# Design review: a nanobody against an eL8/eL30 family protein

The target was a ribosomal protein eL8/eL30/eS12/Gadd45 domain-containing protein from Ligilactobacillus pobuzihii, possibly a single domain of it.

Target sequence: MRARKVITGTDTVLKQVRARQVVLVFVANNCAENTRKRFNDKCRSYDISLSQVYSEREISTAIGQKRSVIAVTDKGFGRKMLELLST

Starting nanobody (VHH, 126 residues): QVQLVESGGGLVQAGGSLRLSCAVSGRTSSNYAMGWFRQAPGKEREFVATINGSGRGTLYADSVKGRFTISRDTAKNMVFLQMNSLKIEDTALYYCAVGDSSGFPLGFLEGAYPYWGQGTQVTVSS

The two are predicted to dock like this:
């Protein structure tokens, strides 16, 4: 079983959204407005879930590098993470 | 200061069961995620399971889904890992980890957990 379940970075995540290779995108709630709009538009267009519940600091701490955008690639983890967000 | 103490590790035959416990001290009652990670010799530490603050949300690594169950006792600040149908591949040092203040959907990442135990060894023999 591959351990990697997350990809990071604005351009990388956008590419994978267009390829429908991600299940859930996190965009920092304090990111630049044009970045927020780009991801909202793209995720809606490709029917991919997006969450903005976390700041850049919170995202960066969790992944161990400074990032404002990350995405979950694993369908099972992505679905369960959406459940965790609602509980 | 937050302290985590794992217990319940040991030697068990393949197909057997083991229950790990983790006692958390140094925190008041608060809603936070708890998780288990493991590290086999020569491998990177990997995610096993996490449970959110309410105890209703759980996430499992594919390799343990259906065999392991994470649970918590919020009143006693404890988290548990019930391990059934153990395989030789489950042999590892098992770490308990605790989040900072609330449930965290990124709880499969080590960075989501500022507090860690020293680990308890689980060895599965044929």
């Amino acid at each position: 079983m591959r351990a990697r379940k997350v990809i990071t970075g604005t351009d990388t995540v956008l590419k994978q959204v267009r390829a429908r290779q991600v299940v859930l995108v996190f965009v920092a709630n304090n990111c630049a407005e044009n970045t927020r709009k780009r991801f909202n538009d793209k995720c809606r267009s490709y029917d991919i879930s997006l969450s903005q519940v976390y700041s850049e600091r919170e995202i960066s701490t969790a992944i161990g590098q400074k990032r404002s955008v990350i995405a979950v690639t694993d369908k099972g983890f992505g679905r369960k993470m959406l459940e965790l967000l609602s509980t | 200061q937050v302290q985590l103490v794992e217990s319940g590790g040991g030697l068990v035959q393949a197909g057997g069961s083991l229950r790990l416990s983790c006692a958390v001290s140094g925190r008041t009652s608060s809603n936070y995620a708890m998780g288990w990670f493991r590290q086999a010799p020569g491998k990177e530490r990997e995610f096993v399971a996490t449970i959110n603050g309410s105890g209703r949300g759980t996430l499992y690594a594919d390799s343990v889904k259906g065999r392991f169950t994470i649970s918590r006792d919020t009143a006693k600040n404890m988290v548990f890992l019930q391990m059934n149908s153990l395989k030789i591949e489950d042999t590892a040092l098992y770490y308990c980890a605790v989040g900072d203040s609330s449930g965290f959907p990124l709880g499969f990442l080590e960075g989501a957990y500022p507090y860690w135990g020293q680990g308890t060894q689980v060895t599965v023999s044929s």

The target's site was largely helical, with a nonpolar surface including V6, F26, Y54, A62, I70, F77, M81, L84 and L85, alongside charged K5, R57, E58, D74 and K80. Numbering is sequential along each chain and follows no antibody scheme.

The starting binder met this surface through P105, L106, F108 and L109 in CDR3, L59 in CDR2 and framework F47. All structures and binding effects here were computed, not measured, and await experimental confirmation.

## 1. L106P

On a quick pass, L106P seemed to hurt predicted binding badly. The leucine had rested against target F26, A62 and I70, whereas the mutant could not be placed reliably. Proline probably sacrificed nonpolar reach while constraining the loop.

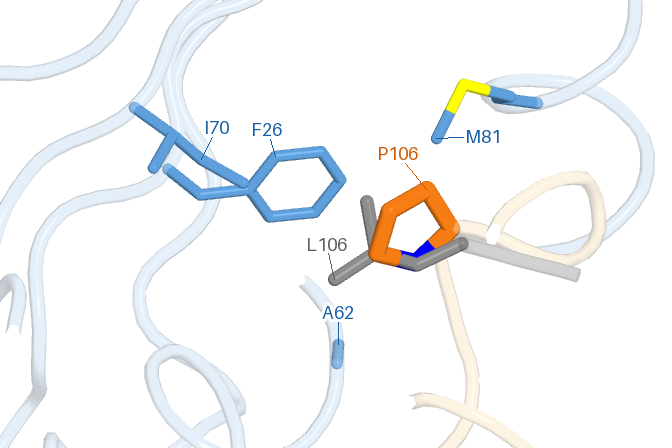
L106P near target F26, A62, I70 and M81, with the old side chain gray, the new one orange and target residues blue. Throughout, dashed lines are the polar contacts of just the one model drawn; the text follows the consensus of the predictions, so the two can differ.

## 2. G57H

With G57H, predicted affinity worsened. This CDR2 glycine had only grazed target L84, and the mutant's binding mode was uncertain. So slight a contact did not explain the loss.

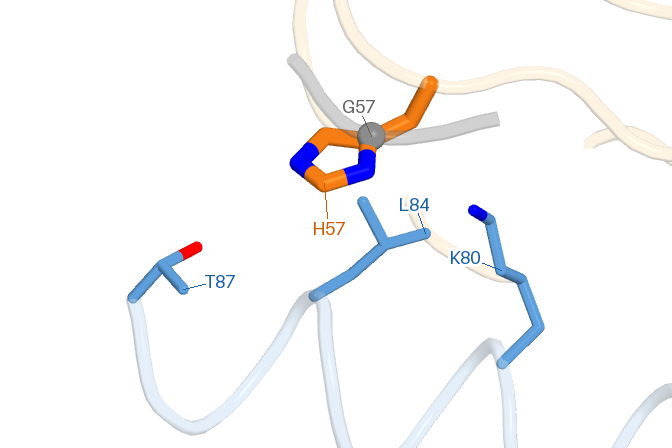
G57H beside target K80, L84 and T87.

## 3. P105L

Relative to the starting design, P105L made the modelled interaction stronger. Leucine retained proline's contacts with target Y54, M81 and L85, reached L84, and hydrogen-bonded to Y54 through its backbone. Binder S102 also gained a backbone hydrogen bond to target Y54. Replacing proline frees a backbone NH, which plausibly helped alongside the longer side chain. This mutant became the working design.

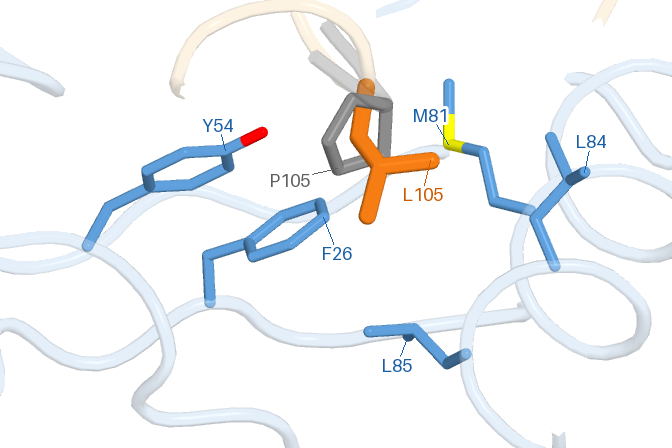
P105L among target F26, Y54, M81, L84 and L85.

## 4. L59V, S102G, G103Q, L109G

In the mutant combining L59V, S102G, G103Q and L109G, predicted recognition was far poorer. Binder L59 had lain against target K80, and binder L109 against target A62. No dependable complex emerged; trimming both leucines may have contributed, but no edit was isolated.

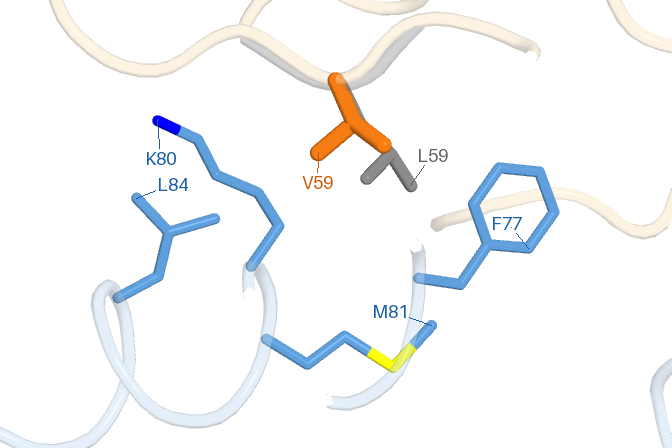
L59V, overlaid on the earlier pose, near target F77, K80, M81 and L84.

## 5. S102R

As a variant of the working design, S102R was a stronger predicted binder. Arginine kept the backbone hydrogen bond to target Y54 and added a salt bridge to target E58, the likely source of the gain. Binder G111 also formed a backbone-to-backbone hydrogen bond with target A62. The edit was carried forward.

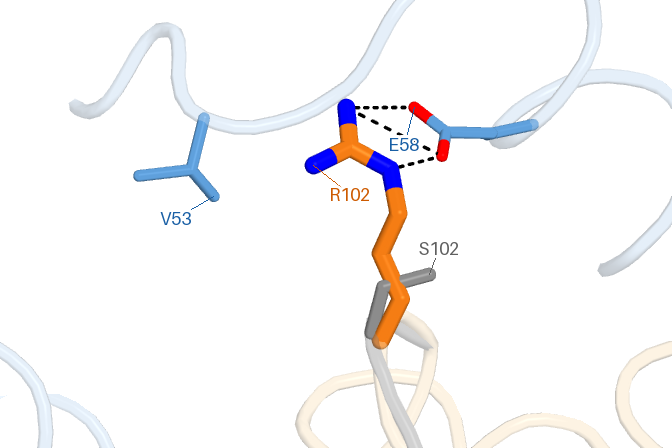
S102R beside target V53 and E58.

## 6. F108W, L109V, A112N

Checked in silico, F108W with L109V and A112N looked like a major downgrade. Tryptophan kept contact with target V6, F77 and M81 and added K5. Valine largely withdrew from target A62 as asparagine moved against it, and binder G111 lost its hydrogen bond. Other contacts grew, leaving the cause unclear.

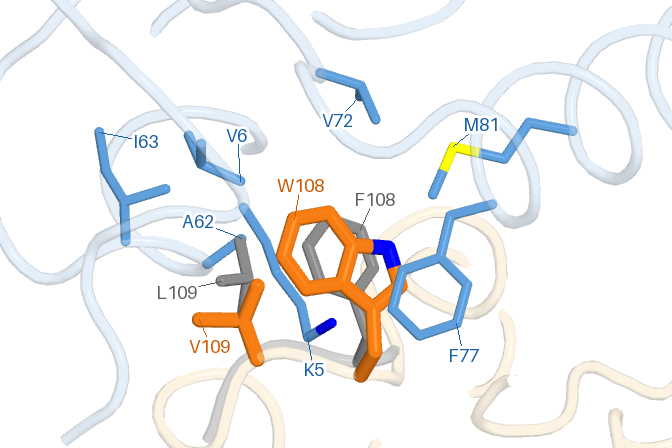
F108W and L109V among target K5, V6, A62, I63, F77 and M81.

## 7. G57R

A quick computational pass suggested G57R was binding-neutral. Unlike glycine, arginine lay against target L84 and hydrogen-bonded to its backbone, while binder L105 lost contact with target M81, perhaps offsetting this. Size alone therefore seemed unlikely to explain the histidine result.

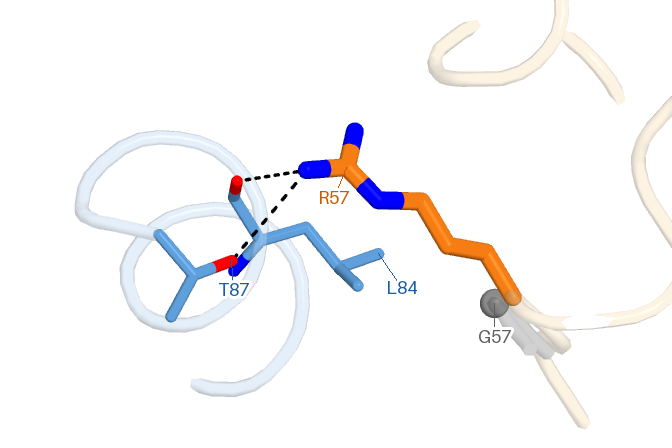
G57R beside target L84 and T87.

## 8. L106Q

With L106Q, predicted affinity worsened sharply. Leucine had nestled against target F26, Y54 and A62, and the mutant found no reliable placement. Burying a polar amide there was probably costly, consistent with a need for nonpolar bulk.

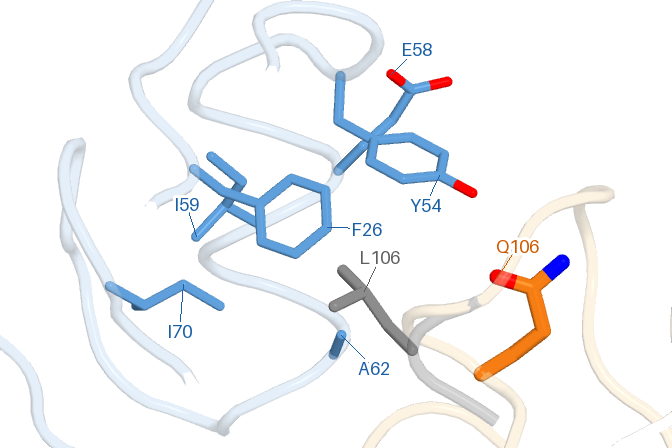
L106Q among target F26, Y54, E58, I59, A62 and I70.

## 9. M34A, D100E, G103L

Together, M34A, D100E and G103L strengthened the modelled interaction. Where glycine had skimmed target Y54, leucine covered Y54 and E58. Glutamate just reached target R57, while binder position 34 had no steady contact before or after. The added packing was a plausible but unisolated contributor. All three edits entered the working design, although binder G111 lost its hydrogen bond.

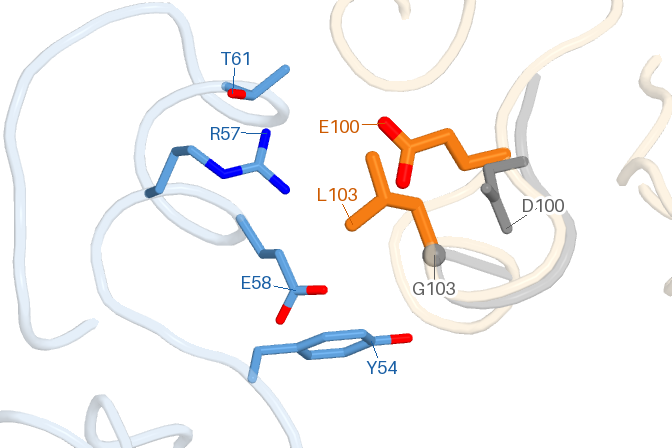
G103L and D100E near target Y54, R57, E58 and T61.

## 10. L103Y, F104W, L105A, L109R

In the mutant with L103Y, F104W, L105A and L109R, predicted recognition was far poorer. The replaced residues had covered target Y54, E58, A62, L84 and L85. Reshaping so much nonpolar surface probably spoiled the fit, but no trustworthy pose showed how.

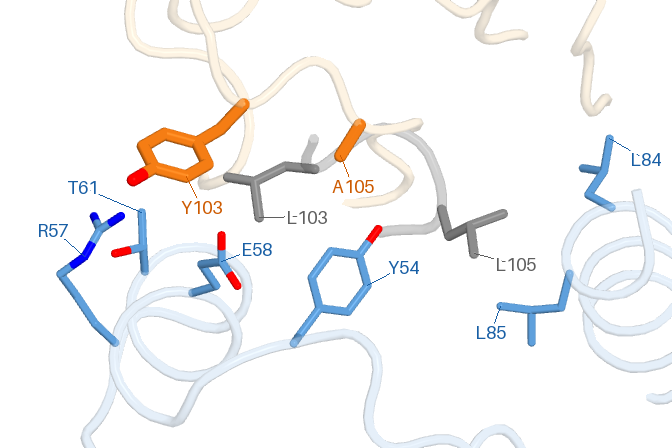
L103Y and L105A, overlaid on the earlier pose, near target Y54, E58, L84 and L85.

## 11. T58I, F104I, L105G

The mutant carrying T58I, F104I and L105G was a weaker predicted binder. Both isoleucines kept their predecessors' contacts. Glycine preserved the backbone hydrogen bond to target Y54 but gave up packing against Y54, L84 and L85, suggesting that the leucine side chain also mattered.

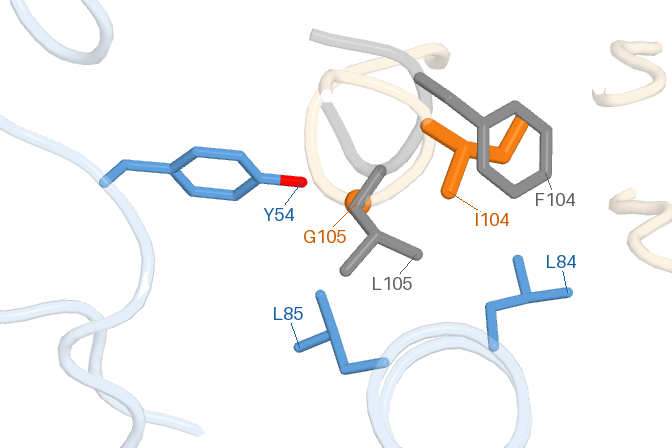
L105G and F104I beside target Y54, L84 and L85.

## 12. L59V

Checked alone in silico, L59V looked like a wash. Valine maintained contact with target K80 and added F77, making it an unlikely sole cause of mutant 4's decline. The working design kept leucine.

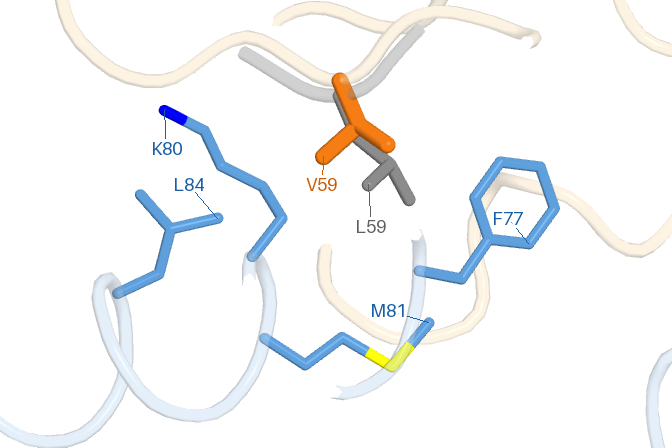
L59V near target F77, K80, M81 and L84.

## 13. R102I, L106I, F108V, G111Y

Combining R102I, L106I, F108V and G111Y seemed to hurt predicted binding severely. The salt bridge to target E58 vanished, although binder I106 kept leucine's partners. Valine retained only target F77, tyrosine met target I63, and the pose shifted. Lost charge pairing may have contributed.

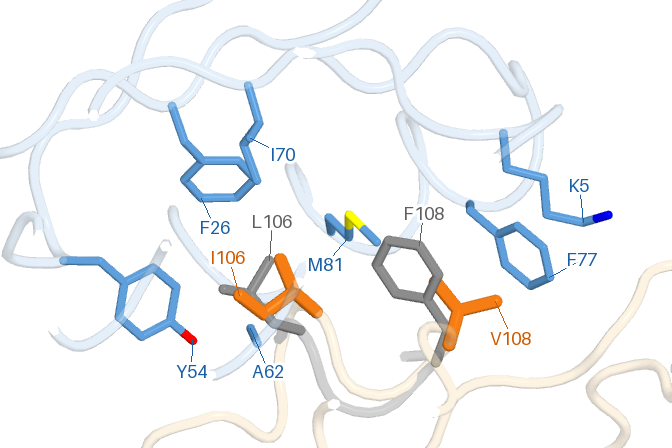
L106I and F108V among target F26, Y54, A62, F77 and M81.

## 14. G57S, R102K, L105P, E110D

With G57S, R102K, L105P and E110D, predicted affinity fell steeply. Lysine preserved the salt bridge to target E58 but lost arginine's hydrogen bond to the V53 backbone. Proline lost the Y54 hydrogen bond and held only target L85, plausibly undoing mutant 3's gain. Serine and aspartate made only glancing contacts.

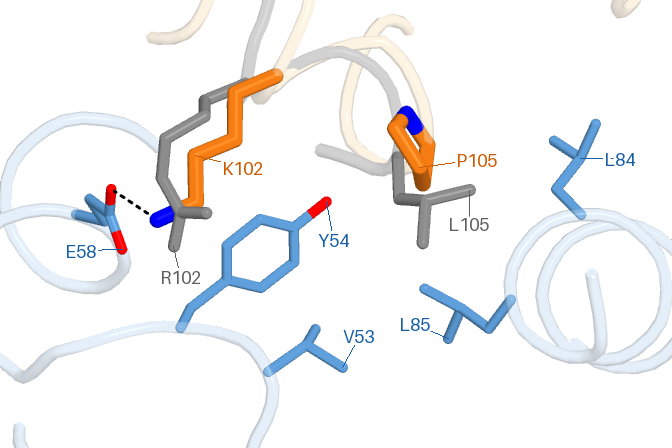
R102K and L105P near target V53, Y54, E58, L84 and L85.

## 15. T58I, F104L, L106R

In the mutant with T58I, F104L and L106R, predicted recognition was much poorer, and no convincing pose emerged. Putting a charge where leucine had met target F26, Y54 and A62 was the likeliest problem, though the other edits could not be excluded.

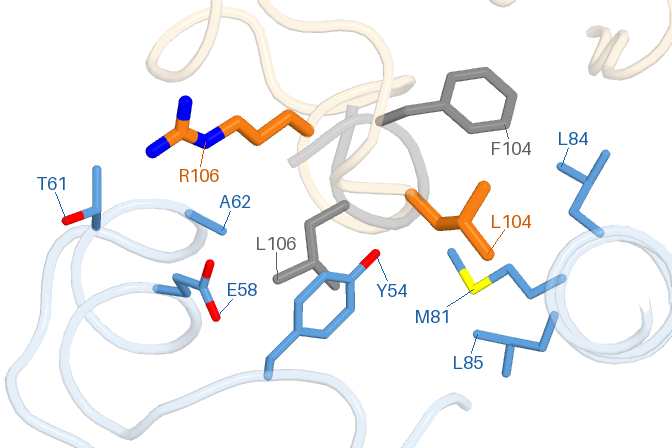
F104L and L106R among target Y54, E58, A62, M81 and L84.

## 16. L103I, F108L, L109F

The mutant carrying L103I, F108L and L109F was predicted to bind about as well as the working design. Isoleucine kept target Y54 and E58. Binder L108 retained only target F77, while binder F109 spread from target A62 to V6 and I63, and binder D62 gained a salt bridge to target K5. These edits were not carried forward.

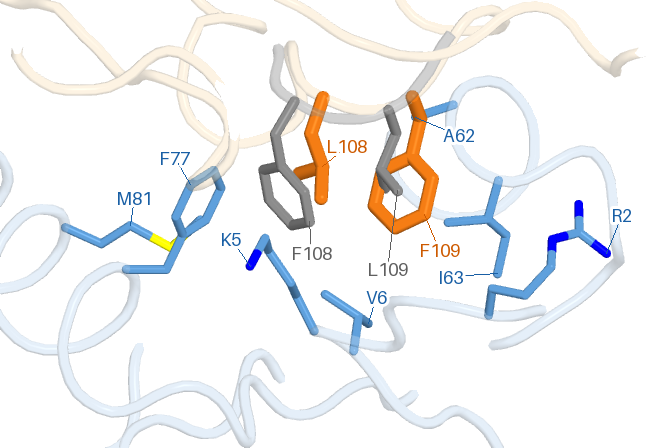
F108L and L109F near target K5, V6, A62, I63, F77 and M81.

## 17. F108T

In silico, F108T looked like a wash. Threonine held target F77 but relinquished K5, V6 and M81. Binder L59 picked up target M81 and binder L109 reached target V6, so neighbors apparently covered for the missing ring. The working design kept phenylalanine.

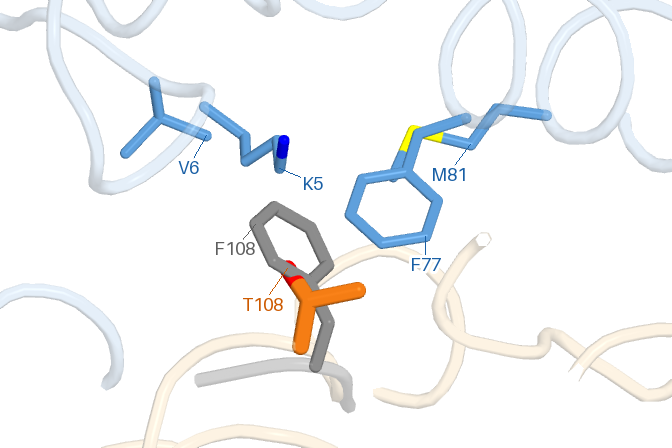
F108T beside target K5, V6, F77 and M81.

## 18. L105F, F108Y, L109Y, A112L

On a quick pass, L105F with F108Y, L109Y and A112L seemed to hurt predicted binding greatly. The original residues had contacted target Y54, A62, F77 and nearby positions. Enlarging all four may have crowded the interface, but the mutant's placement was too uncertain to tell.

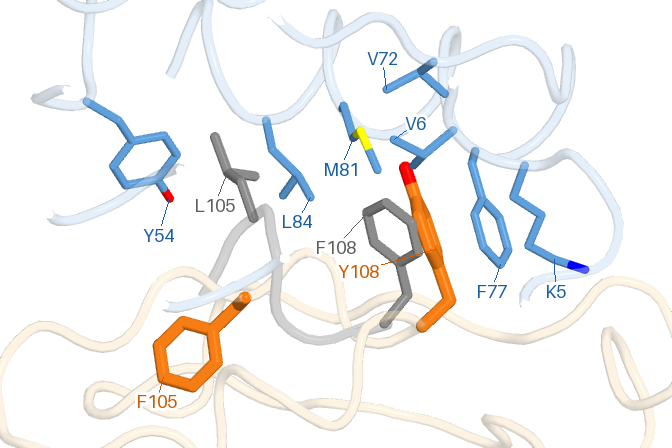
L105F and F108Y, overlaid on the earlier pose, near target V6, Y54, F77, M81 and L84.

## 19. S30G, A33V, S101A, G111R

With S30G, A33V, S101A and G111R, predicted affinity improved. The first three positions had no steady target contact before or after. Arginine merely extended glycine's light contact with target T61 and A62 to I63 and G64, so the contacts did not explain the gain. All four edits were kept.

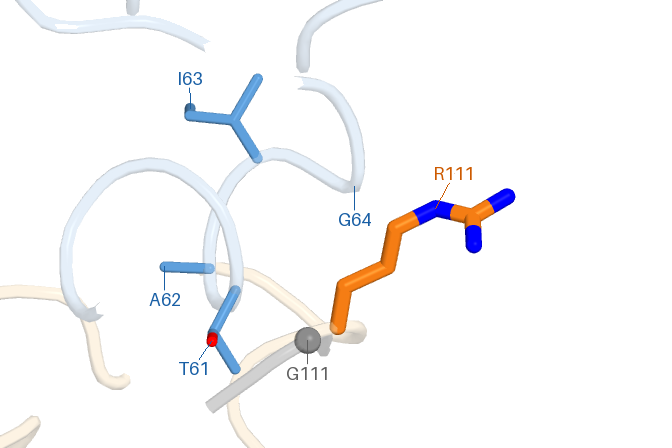
G111R beside target T61, A62, I63 and G64.

## The resulting design

Mutant 19 was the best overall, with far better predicted binding than the start. It carried S30G, A33V, M34A, D100E, S101A, S102R, G103L, P105L and G111R. In its confidently modelled interface, binder E100 formed a salt bridge with target R57.

Final sequence: QVQLVESGGGLVQAGGSLRLSCAVSGRTSGNYVAGWFRQAPGKEREFVATINGSGRGTLYADSVKGRFTISRDTAKNMVFLQMNSLKIEDTALYYCAVGEARLFLLGFLERAYPYWGQGTQVTVSS

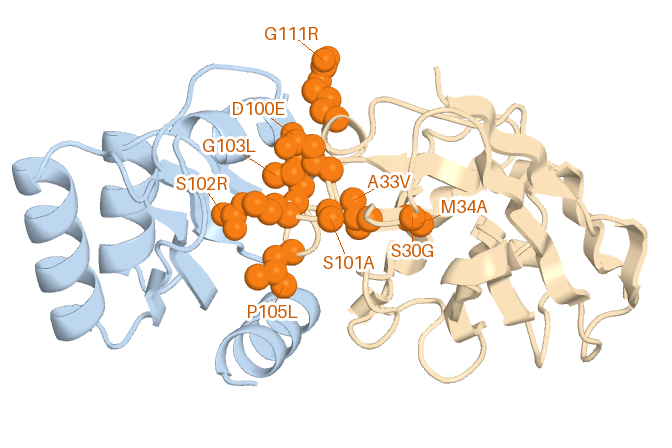
The final complex, with the target pale blue, the binder pale orange and side chains that differ from the start as orange spheres.

## What this target wants

The predictions favored a CDR3 built around two leucines: L106 against target F26, Y54, A62 and I70, and L105 against target Y54, L84 and L85, its backbone free to hydrogen-bond. Beside them, they favored binder R102 pairing with target E58. An aliphatic residue at binder 103 and glutamate at 100 fitted this picture, though neither was tested alone.

Binder F47 and F108 covered target F77, but position 108 tolerated threonine, just as 59 tolerated valine. The predictions argued against proline at binder 105 or 106 and polar residues at 106. Less certainly, because the edits came in combination, they disfavored stripping the side chain at 105, replacing R102, or enlarging many CDR3 contact residues at once.